Fitting an antibody to archaeal ribosomal protein eL20

How do you grip a surface where oily side chains lie among charged ones? Burying the oily groups is favorable, but burying a charge costs energy unless a polar partner replaces the water it loses. An antibody Fv faces that problem at this site on archaeal large ribosomal subunit protein eL20. All structures and changes in binding here are predictions, not measurements.

The target sequence: MKAFKVTGTFQMGRMTQHFSKEVISKDKNGATETILSDLGSKHKVKRYQISIKEVVELKPEDITDTIVSHKLGEI

The starting antibody: VH: QVQLVQSGAEVKKPGASVKVSCKASGYTDDNVVYSWVRQAPGQGIEWMGWIYVLFDLTNYAQKVQGRVTMTTDRSTSTAYMDLRSLRSDDTAVYYCARKEVLLNPSERNKESKVVWGQGTTVTVSS VL: DVVMTQSPLSLPVTLGQPASISCRSSQSLVDSDGDTALNWFQQRPGQSPRRLIYKASNRSSGVPDRFSGSGSGTDFTLKISRVEAEDVGFYYCMQYLKSPNTFGGGTKVEIK

Structure prediction before any mutation:
């Protein structure tokens, strides 16, 4: 399992919405599928309306800095 | 249905070290955080730090930085907290807590499930 | 460090009556998602802590509905609508927005 940052855009009426999301997955394909499914479910957009710009594997130190690290400490 | 069982009570002299174990039984997953807290007699709860098993990331309270090491053994599903250069004010009950990490967008509204160990009393006296 | 201030330190209550515990943080606990990084814990005598409330107002699984949390920003309240004998013990708020995690000093609930 690895951490990925997925960035891109989707169409919301006449507006282009930008997104940047972090996900845990085995590979880039899994990360992309998770984001496409989440965006389609949450915003009712079709996959052709979603443009993936970048899928980047996060380094361990970047996880602490970029994935809302305070959530790791919740108990 | 994970349960956490911690190692038994310890009596130590100042300057010694203690290593407390926290073994998870039942279904285990590496996408988890073990947090450690302690509670001195008659006192409140003090956070010591956490370890994120999947990426081997640690975060320690500044008060114990340099004296504490948190590790895990994935093959036995056991977390460890090693505290060195013990002082009398390290006398406390030490607790571990284990939670599943919920960072994916689809999990944002889910309750993060947390399980606590039974506690380990560490007494540091001359 | 974020300072968590609880009041009262001791709260004697009559069985069946309401109880209210206050917690104040030295800075806002609202995160970038709009969630509040504040949990409430119960610690019965001789037991491990038990989470009652997460994200300021959500009751954890298995927690009786007589427990409720409210507040936002820096001021938070834990309420017990009708205190039962099993509610005796210590109650703590905890913030986890900023490292290190910090707890309030605790409130002892006891039956008078």
């Amino acid at each position: 399992m690895k951490a990925f940052k997925v960035t891109g855009t989707f169409q919301m009426g006449r507006m282009t919405q930008h997104f940047s999301k972090e996900v845990i997955s085995k590979d880039k394909n899994g990360a992309t599928e998770t984001i496409l499914s989440d965006l389609g479910s949450k915003h009712k957009v079709k996959r052709y309306q979603i443009s993936i710009k970048e899928v980047v594997e996060l380094k361990p130190e970047d996880i602490t800095d970029t994935i809302v690290s305070h959530k790791l400490g919740e108990i | 249905q994970v349960q956490l069982v911690q190692s038994g009570a310890e009596v130590k002299k100042p300057g010694a070290s203690v290593k407390v174990s926290c073994k998870a039984s039942g279904y285990t997953d590496d996408n988890v955080v073990y947090s450690w807290v302690r509670q001195a007699p008659g006192q409140g709860i003090e956070w010591m730090g956490w370890i994120y098993v999947l990426f081997d990331l640690t975060n320690y309270a500044q008060k114990v930085q340099g004296r504490v090491t948190m590790t895990t053994d994935r093959s036995t599903s056991t977390a460890y907290m090693d505290l060195r250069s013990l002082r009398s004010d390290d006398t406390a009950v030490y607790y571990c807590a284990r939670k599943e990490v919920l960072l994916n967008p689809s999990e944002r509204n889910k309750e993060s499930k947390v399980v606590w160990g039974q506690g380990t009393t560490v007494t540091v006296s001359s | 460090d974020v300072v968590m201030t609880q009041s009262p330190l001791s709260l004697p209550v009559t069985l069946g009556q309401p109880a209210s515990i206050s917690c104040r943080s030295s800075q806002s606990l609202v995160d970038s998602d709009g969630d509040t990084a504040l949990n409430w814990f119960q610690q019965r005598p001789g037991q491990s802590p038990r989470r009652l409330i997460y994200k300021a107002s959500n009751r954890s699984s298995g927690v009786p509905d007589r427990f409720s949390g409210s507040g936002s920003g820096t001021d938070f309240t834990l309420k017990i609508s009708r205190v039962e004998a099993e509610d005796v013990g210590f109650y703590y708020c905890m913030q986890y927005l900023k490292s290190p995690n910090t707890f309030g000093g605790g409130t002892k609930v006891e039956i008078k």

Numbering runs sequentially along each chain. Antibody residues are labelled heavy or light, and unlabelled residues belong to the target. Each round modifies the best design so far.

Round 1 combines heavy Y52R and heavy L57M in CDR-H2, where the tyrosine rests on L72 and the leucine on P60 and I63. The modelled interaction gets weaker. No reliable pose emerges. A charge may suit this nonpolar patch poorly, but either substitution could be responsible.

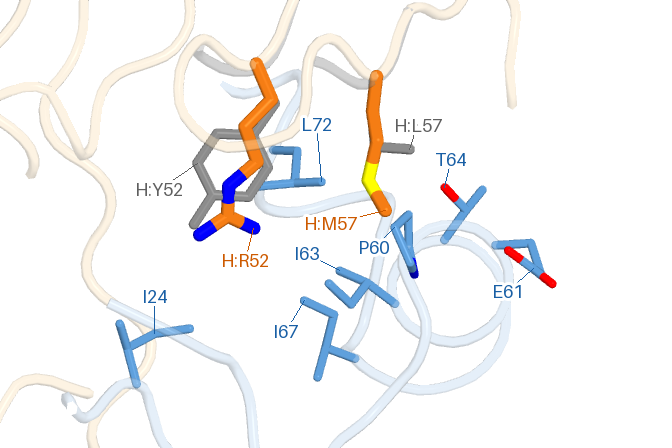
Heavy Y52R and heavy L57M overlaid on the earlier pose near P60, I63 and L72, with old side chains gray, new ones orange and target residues blue. These views use one predicted model apiece and draw its polar contacts as dashes; some don't hold up in repeat predictions, and the text doesn't count them.

Round 2 tries heavy L54F and heavy L57F. The first leucine touches M1, the second P60 and I63. By the model, this variant is less likely to bind. Its placement is uncertain, so crowding by the larger rings is only a guess.

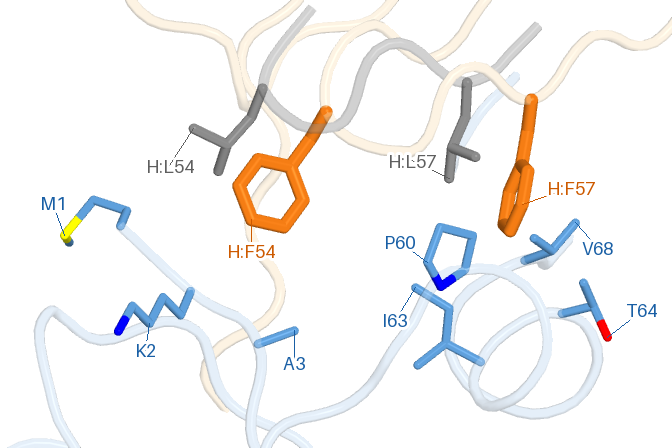
Heavy L54F and heavy L57F with target M1, P60 and I63.

Round 3 makes heavy Y52N alone, replacing the ring against L72 with a small amide. The modelled interaction weakens, and there is no dependable pose to inspect. Together with round 1, this suggests that the aromatic surface is useful.

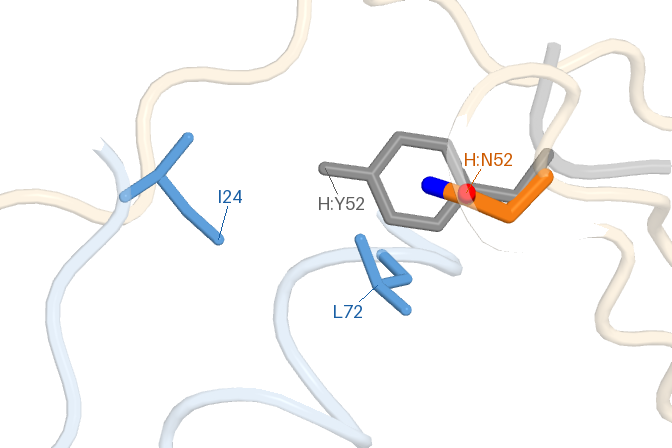
Heavy Y52N with target I24 and L72.

Round 4 pairs light D31E in CDR-L1 with light Y54V in the framework. The aspartate hydrogen-bonds to H70 and lies against it, while the tyrosine only grazes E74. Predicted binding is about the same, and neither substitution is kept. Both new residues repeat the old contacts, which may explain the tie.

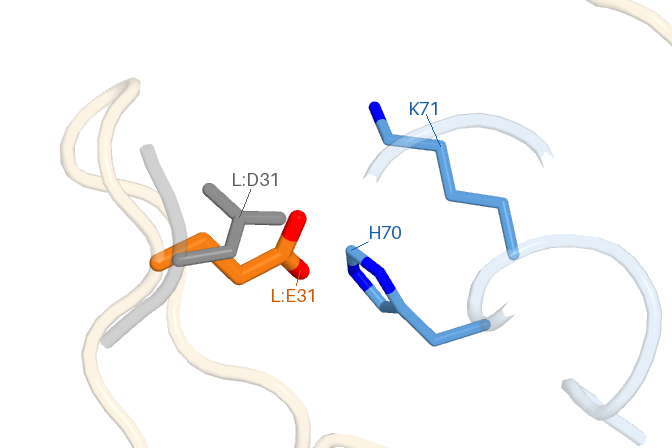
Light D31E near target H70 and K71, with the old binder overlaid on the new pose.

Round 5 tests heavy K99F in CDR-H3. The lysine hydrogen-bonds to the K71 backbone and touches L72 and E74. The modelled interaction hardly changes, so lysine stays. Phenylalanine lies along L72 through I75, and heavy S35 and heavy W47 gain hydrogen bonds to the I75 backbone, but light N39 loses its bonds to E74 and I75. Gains and losses plausibly cancel.

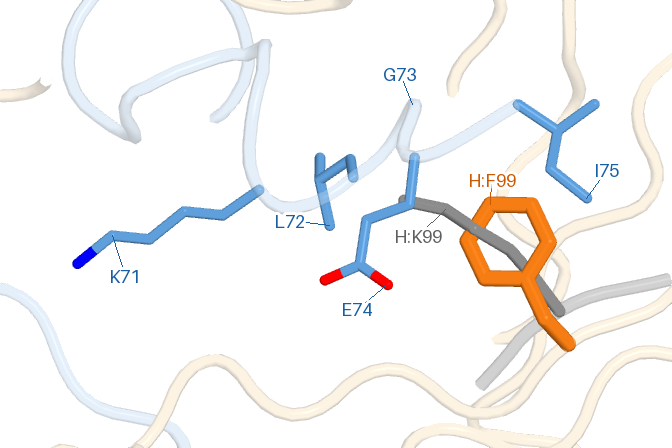
Heavy K99F with target K71 through I75.

Round 6 introduces light D33F, replacing a CDR-L1 aspartate that forms a salt bridge with K71. The variant is about as likely to bind, by the model, and is set aside. The ring meets I67 and K71, so nonpolar packing may compensate for the lost charge pair.

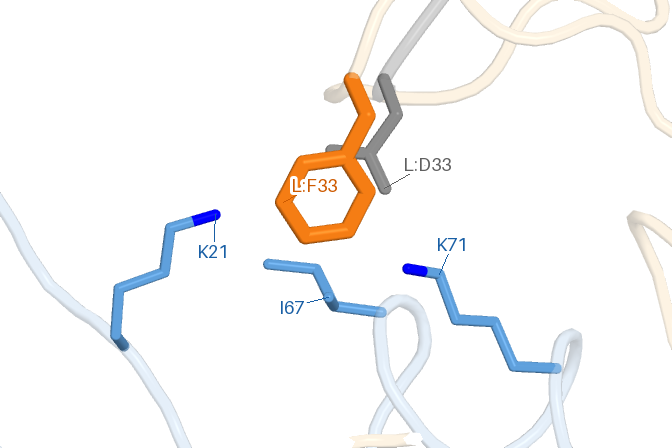
Light D33F with target K21, I67 and K71.

Round 7 enlarges two side chains through heavy V33I in CDR-H1 and heavy L54Y. The valine contacts L72 and the leucine M1. The modelled interaction becomes weaker, with no trustworthy pose. Both variants with a ring at heavy 54 have lost ground, though neither tests that position alone.

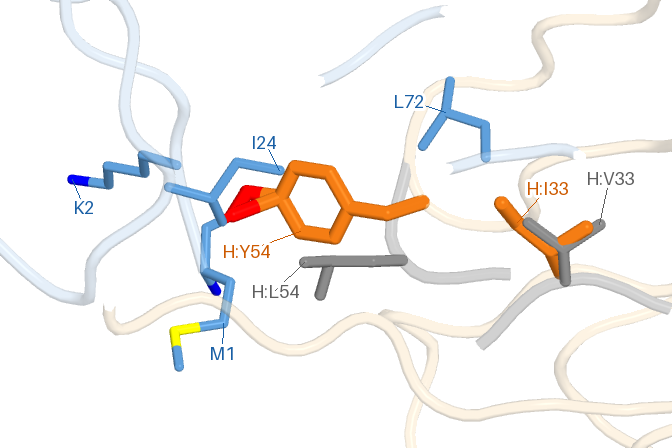
Heavy V33I and heavy L54Y with target M1, I24 and L72.

Round 8 makes heavy K99P and heavy S106L, both in CDR-H3. The lysine holds the K71 backbone and touches L72 and E74, while the serine just brushes D38. This variant is more likely to bind, by the model, and becomes the best design so far.

Proline scarcely reaches E74, but leucine nestles against K21, V23, I35 and D38, and its backbone hydrogen-bonds to K42. The pose shifts, bringing heavy W50 onto T64 and V68 and heavy Y52 onto I63, while heavy N104 loses its bond to the I24 backbone. Added packing and a stiffer loop could both contribute, and their effects cannot be separated.

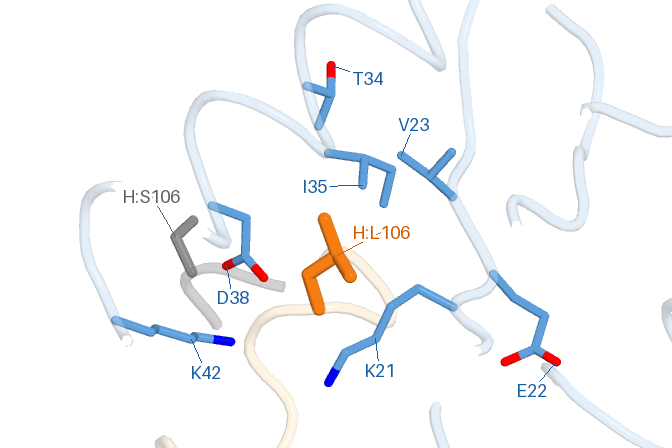
Heavy S106L near target K21, V23, I35, D38 and K42, with the old binder overlaid on the new pose.

Round 9 adds heavy L102P at a CDR-H3 position with no steady hold on the target. The modelled interaction gets stronger, and the substitution is carried forward. Proline makes no lasting contact either, and heavy L106 loses touch with V23 and I35, so contacts do not explain the gain. Proline restricts backbone rotation and may favor a useful loop shape.

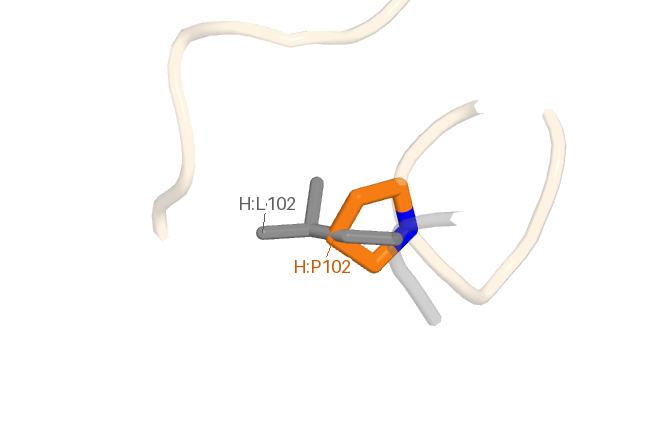
Heavy L102P, with no target residue close enough to draw.

Round 10 brings in heavy V114E in CDR-H3 and light N101E in CDR-L3. The valine sits against I75, while the asparagine has no consistent target partner at this stage. By the model, the variant is far less likely to bind. The pose is unresolved. Burying a carboxylate beside I75 could be costly, although either glutamate might be to blame.

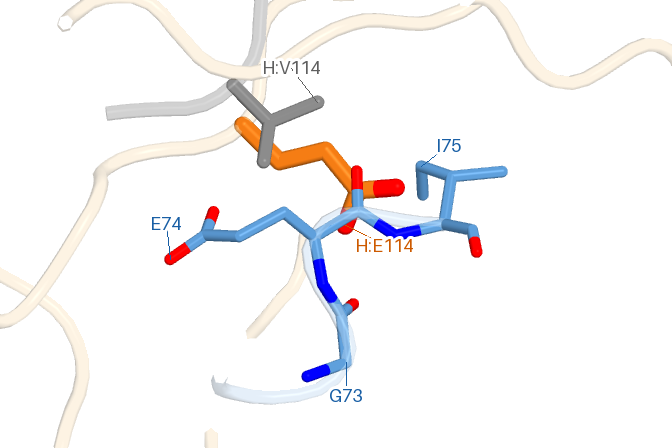
Heavy V114E overlaid on the earlier pose near target G73, E74 and I75.

Round 11 combines heavy V114A with light D33E. The valine contacts I75, and the aspartate by now has no regular target contact. The modelled interaction gets much stronger, making this the best design so far.

Alanine still touches I75, and the glutamate finds no steady partner. Elsewhere, heavy N31 gains side-chain and backbone hydrogen bonds to K71, heavy V33 settles against that lysine, and heavy W116 leaves I75. The smaller alanine may let the target seat differently, but neither substitution is tested alone.

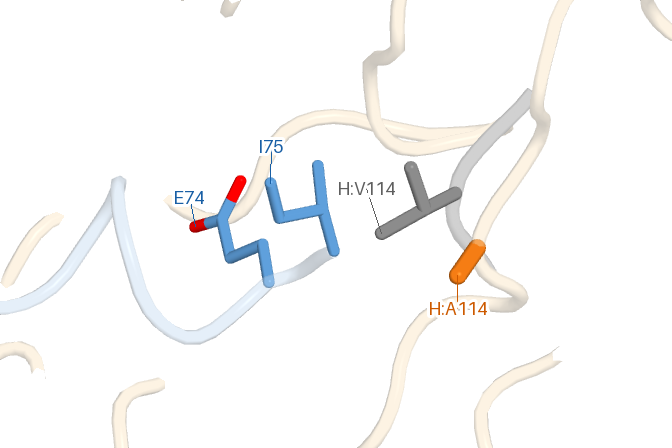
Heavy V114A with target E74 and I75.

Round 12 tries heavy P105Y, replacing a CDR-H3 proline that lies against E22, I24 and I67. The variant is less likely to bind, by the model. Tyrosine keeps E22 and hydrogen-bonds to H70 but gives up both isoleucines, and heavy R108 ends up near the similarly charged K21. Lost packing and repulsion probably outweigh the new bond.

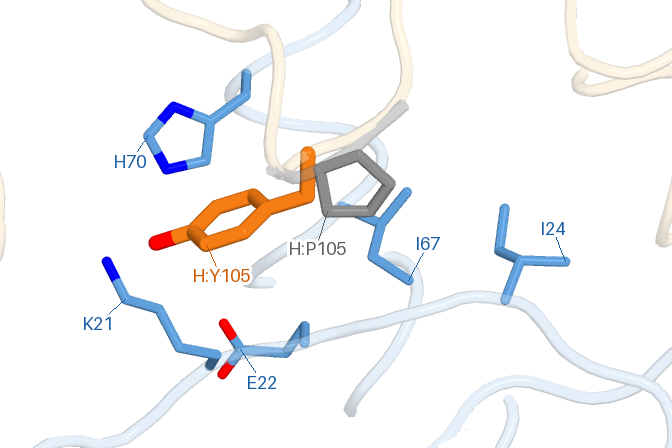
Heavy P105Y with target E22, I24, I67 and H70.

Round 13 pairs heavy L103V in CDR-H3 with light L97N in CDR-L3. Heavy L103 leans on E74 and uses its backbone to hydrogen-bond to K71 and E74, while light L97 only skims S69. The modelled interaction gets much weaker. Valine touches K71 without those bonds, heavy N31 loses its side-chain bond to K71, and the new asparagine still skims S69. That points toward the heavy substitution without isolating it.

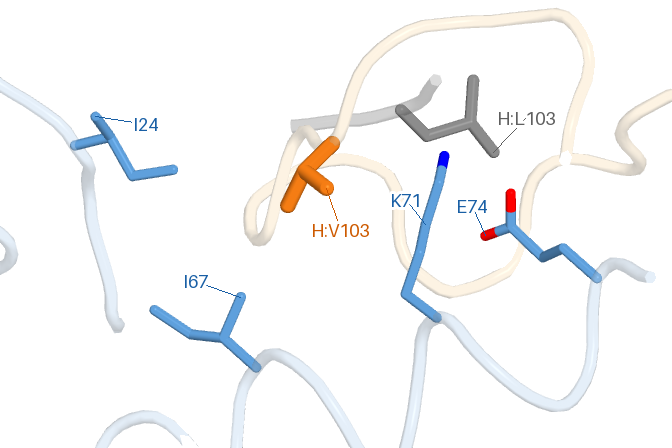
Heavy L103V with target I67, K71 and E74.

Round 14 makes heavy L103F alone, replacing the same leucine that links K71 and E74. By the model, binding is far less likely. The ring reaches I67, H70 and K71, but the backbone bonds disappear, heavy N31 again loses a bond to K71, and heavy P105 leaves I24 and I67. Leucine seems to position the loop in a way that neither valine nor phenylalanine reproduces.

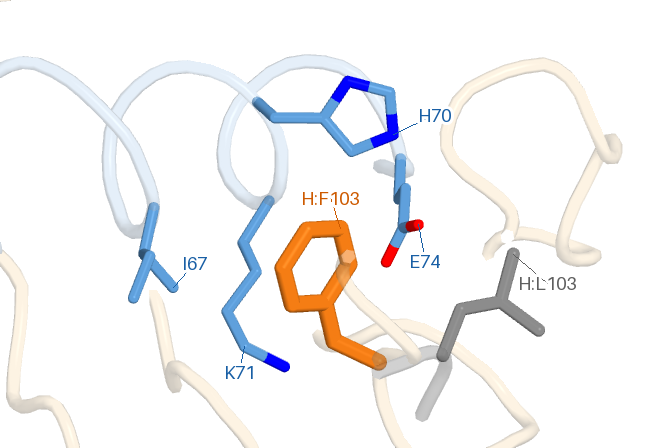
Heavy L103F with target I67, H70, K71 and E74.

Round 15 tests heavy S35G in CDR-H1 with heavy R108T in CDR-H3. The serine lightly touches L72 and I75, while the arginine forms a salt bridge with E22 and both packs against and hydrogen-bonds to H70. The modelled interaction weakens sharply. Threonine merely grazes K42, glycine brushes I75, and heavy L103 loses its hold on K71 and E74. New packing on L72 and I75 apparently cannot replace the polar network, though added flexibility from glycine may also matter.

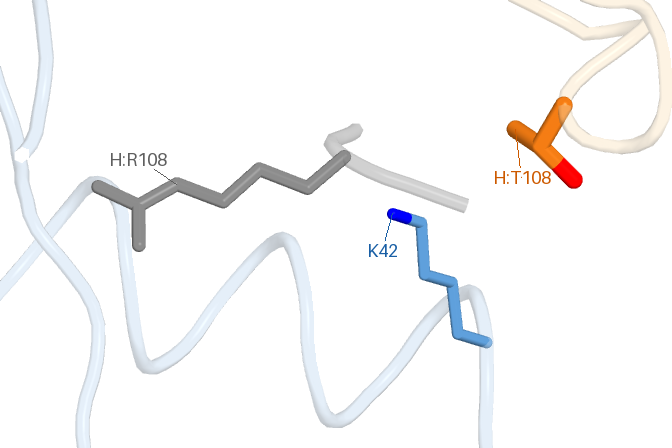
Heavy R108T near target K42, with the old binder overlaid on the new pose.

Round 16 makes heavy F55V in CDR-H2, where the ring spans M1, K2, A3, I24 and I63. The variant is much less likely to bind, by the model. Valine makes only glancing contact with M1 and I63 and is probably too short to cover the patch.

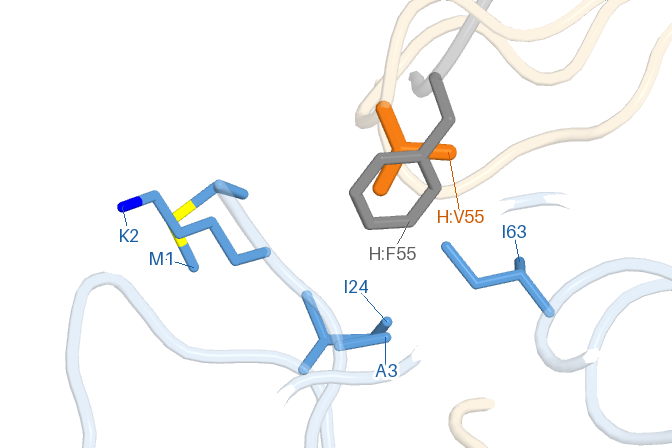
Heavy F55V with target M1, K2, A3, I24 and I63.

The best design overall comes from round 11 and carries heavy K99P, heavy L102P, heavy S106L, heavy V114A and light D33E. By the model, it is far more likely to bind than the start, and its interface is predicted with confidence.

Its sequence: VH: QVQLVQSGAEVKKPGASVKVSCKASGYTDDNVVYSWVRQAPGQGIEWMGWIYVLFDLTNYAQKVQGRVTMTTDRSTSTAYMDLRSLRSDDTAVYYCARPEVPLNPLERNKESKAVWGQGTTVTVSS VL: DVVMTQSPLSLPVTLGQPASISCRSSQSLVDSEGDTALNWFQQRPGQSPRRLIYKASNRSSGVPDRFSGSGSGTDFTLKISRVEAEDVGFYYCMQYLKSPNTFGGGTKVEIK

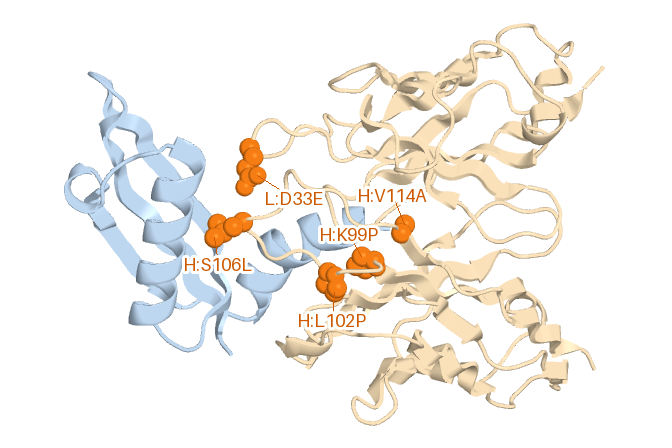
The final complex, with the target pale blue, the binder pale orange and side chains that differ from the start as orange spheres.

Against this target, the predictions favor broad nonpolar coverage: a large ring at heavy 55 for the patch around M1, I24 and I63, aromatics at heavy 50 and heavy 52 along the helical stretch from I63 to L72, and leucines at heavy 54 and heavy 57. In CDR-H3, they favor leucine at heavy 106 and prolines at heavy 99, heavy 102 and heavy 105, plus a small nonpolar residue at heavy 114 beside I75. Several of these preferences rest only on paired substitutions or contacts.

The target's charges are best met, in these predictions, by arginine at heavy 108 for E22, asparagine at heavy 31 for K71, and the backbone of a leucine at heavy 103 for K71 and E74. The predictions argue against shrinking heavy 55, removing the ring at heavy 52, or putting aromatics at heavy 103 or heavy 105. More tentatively, they discourage extra bulk at heavy 54 and a negative charge beside I75.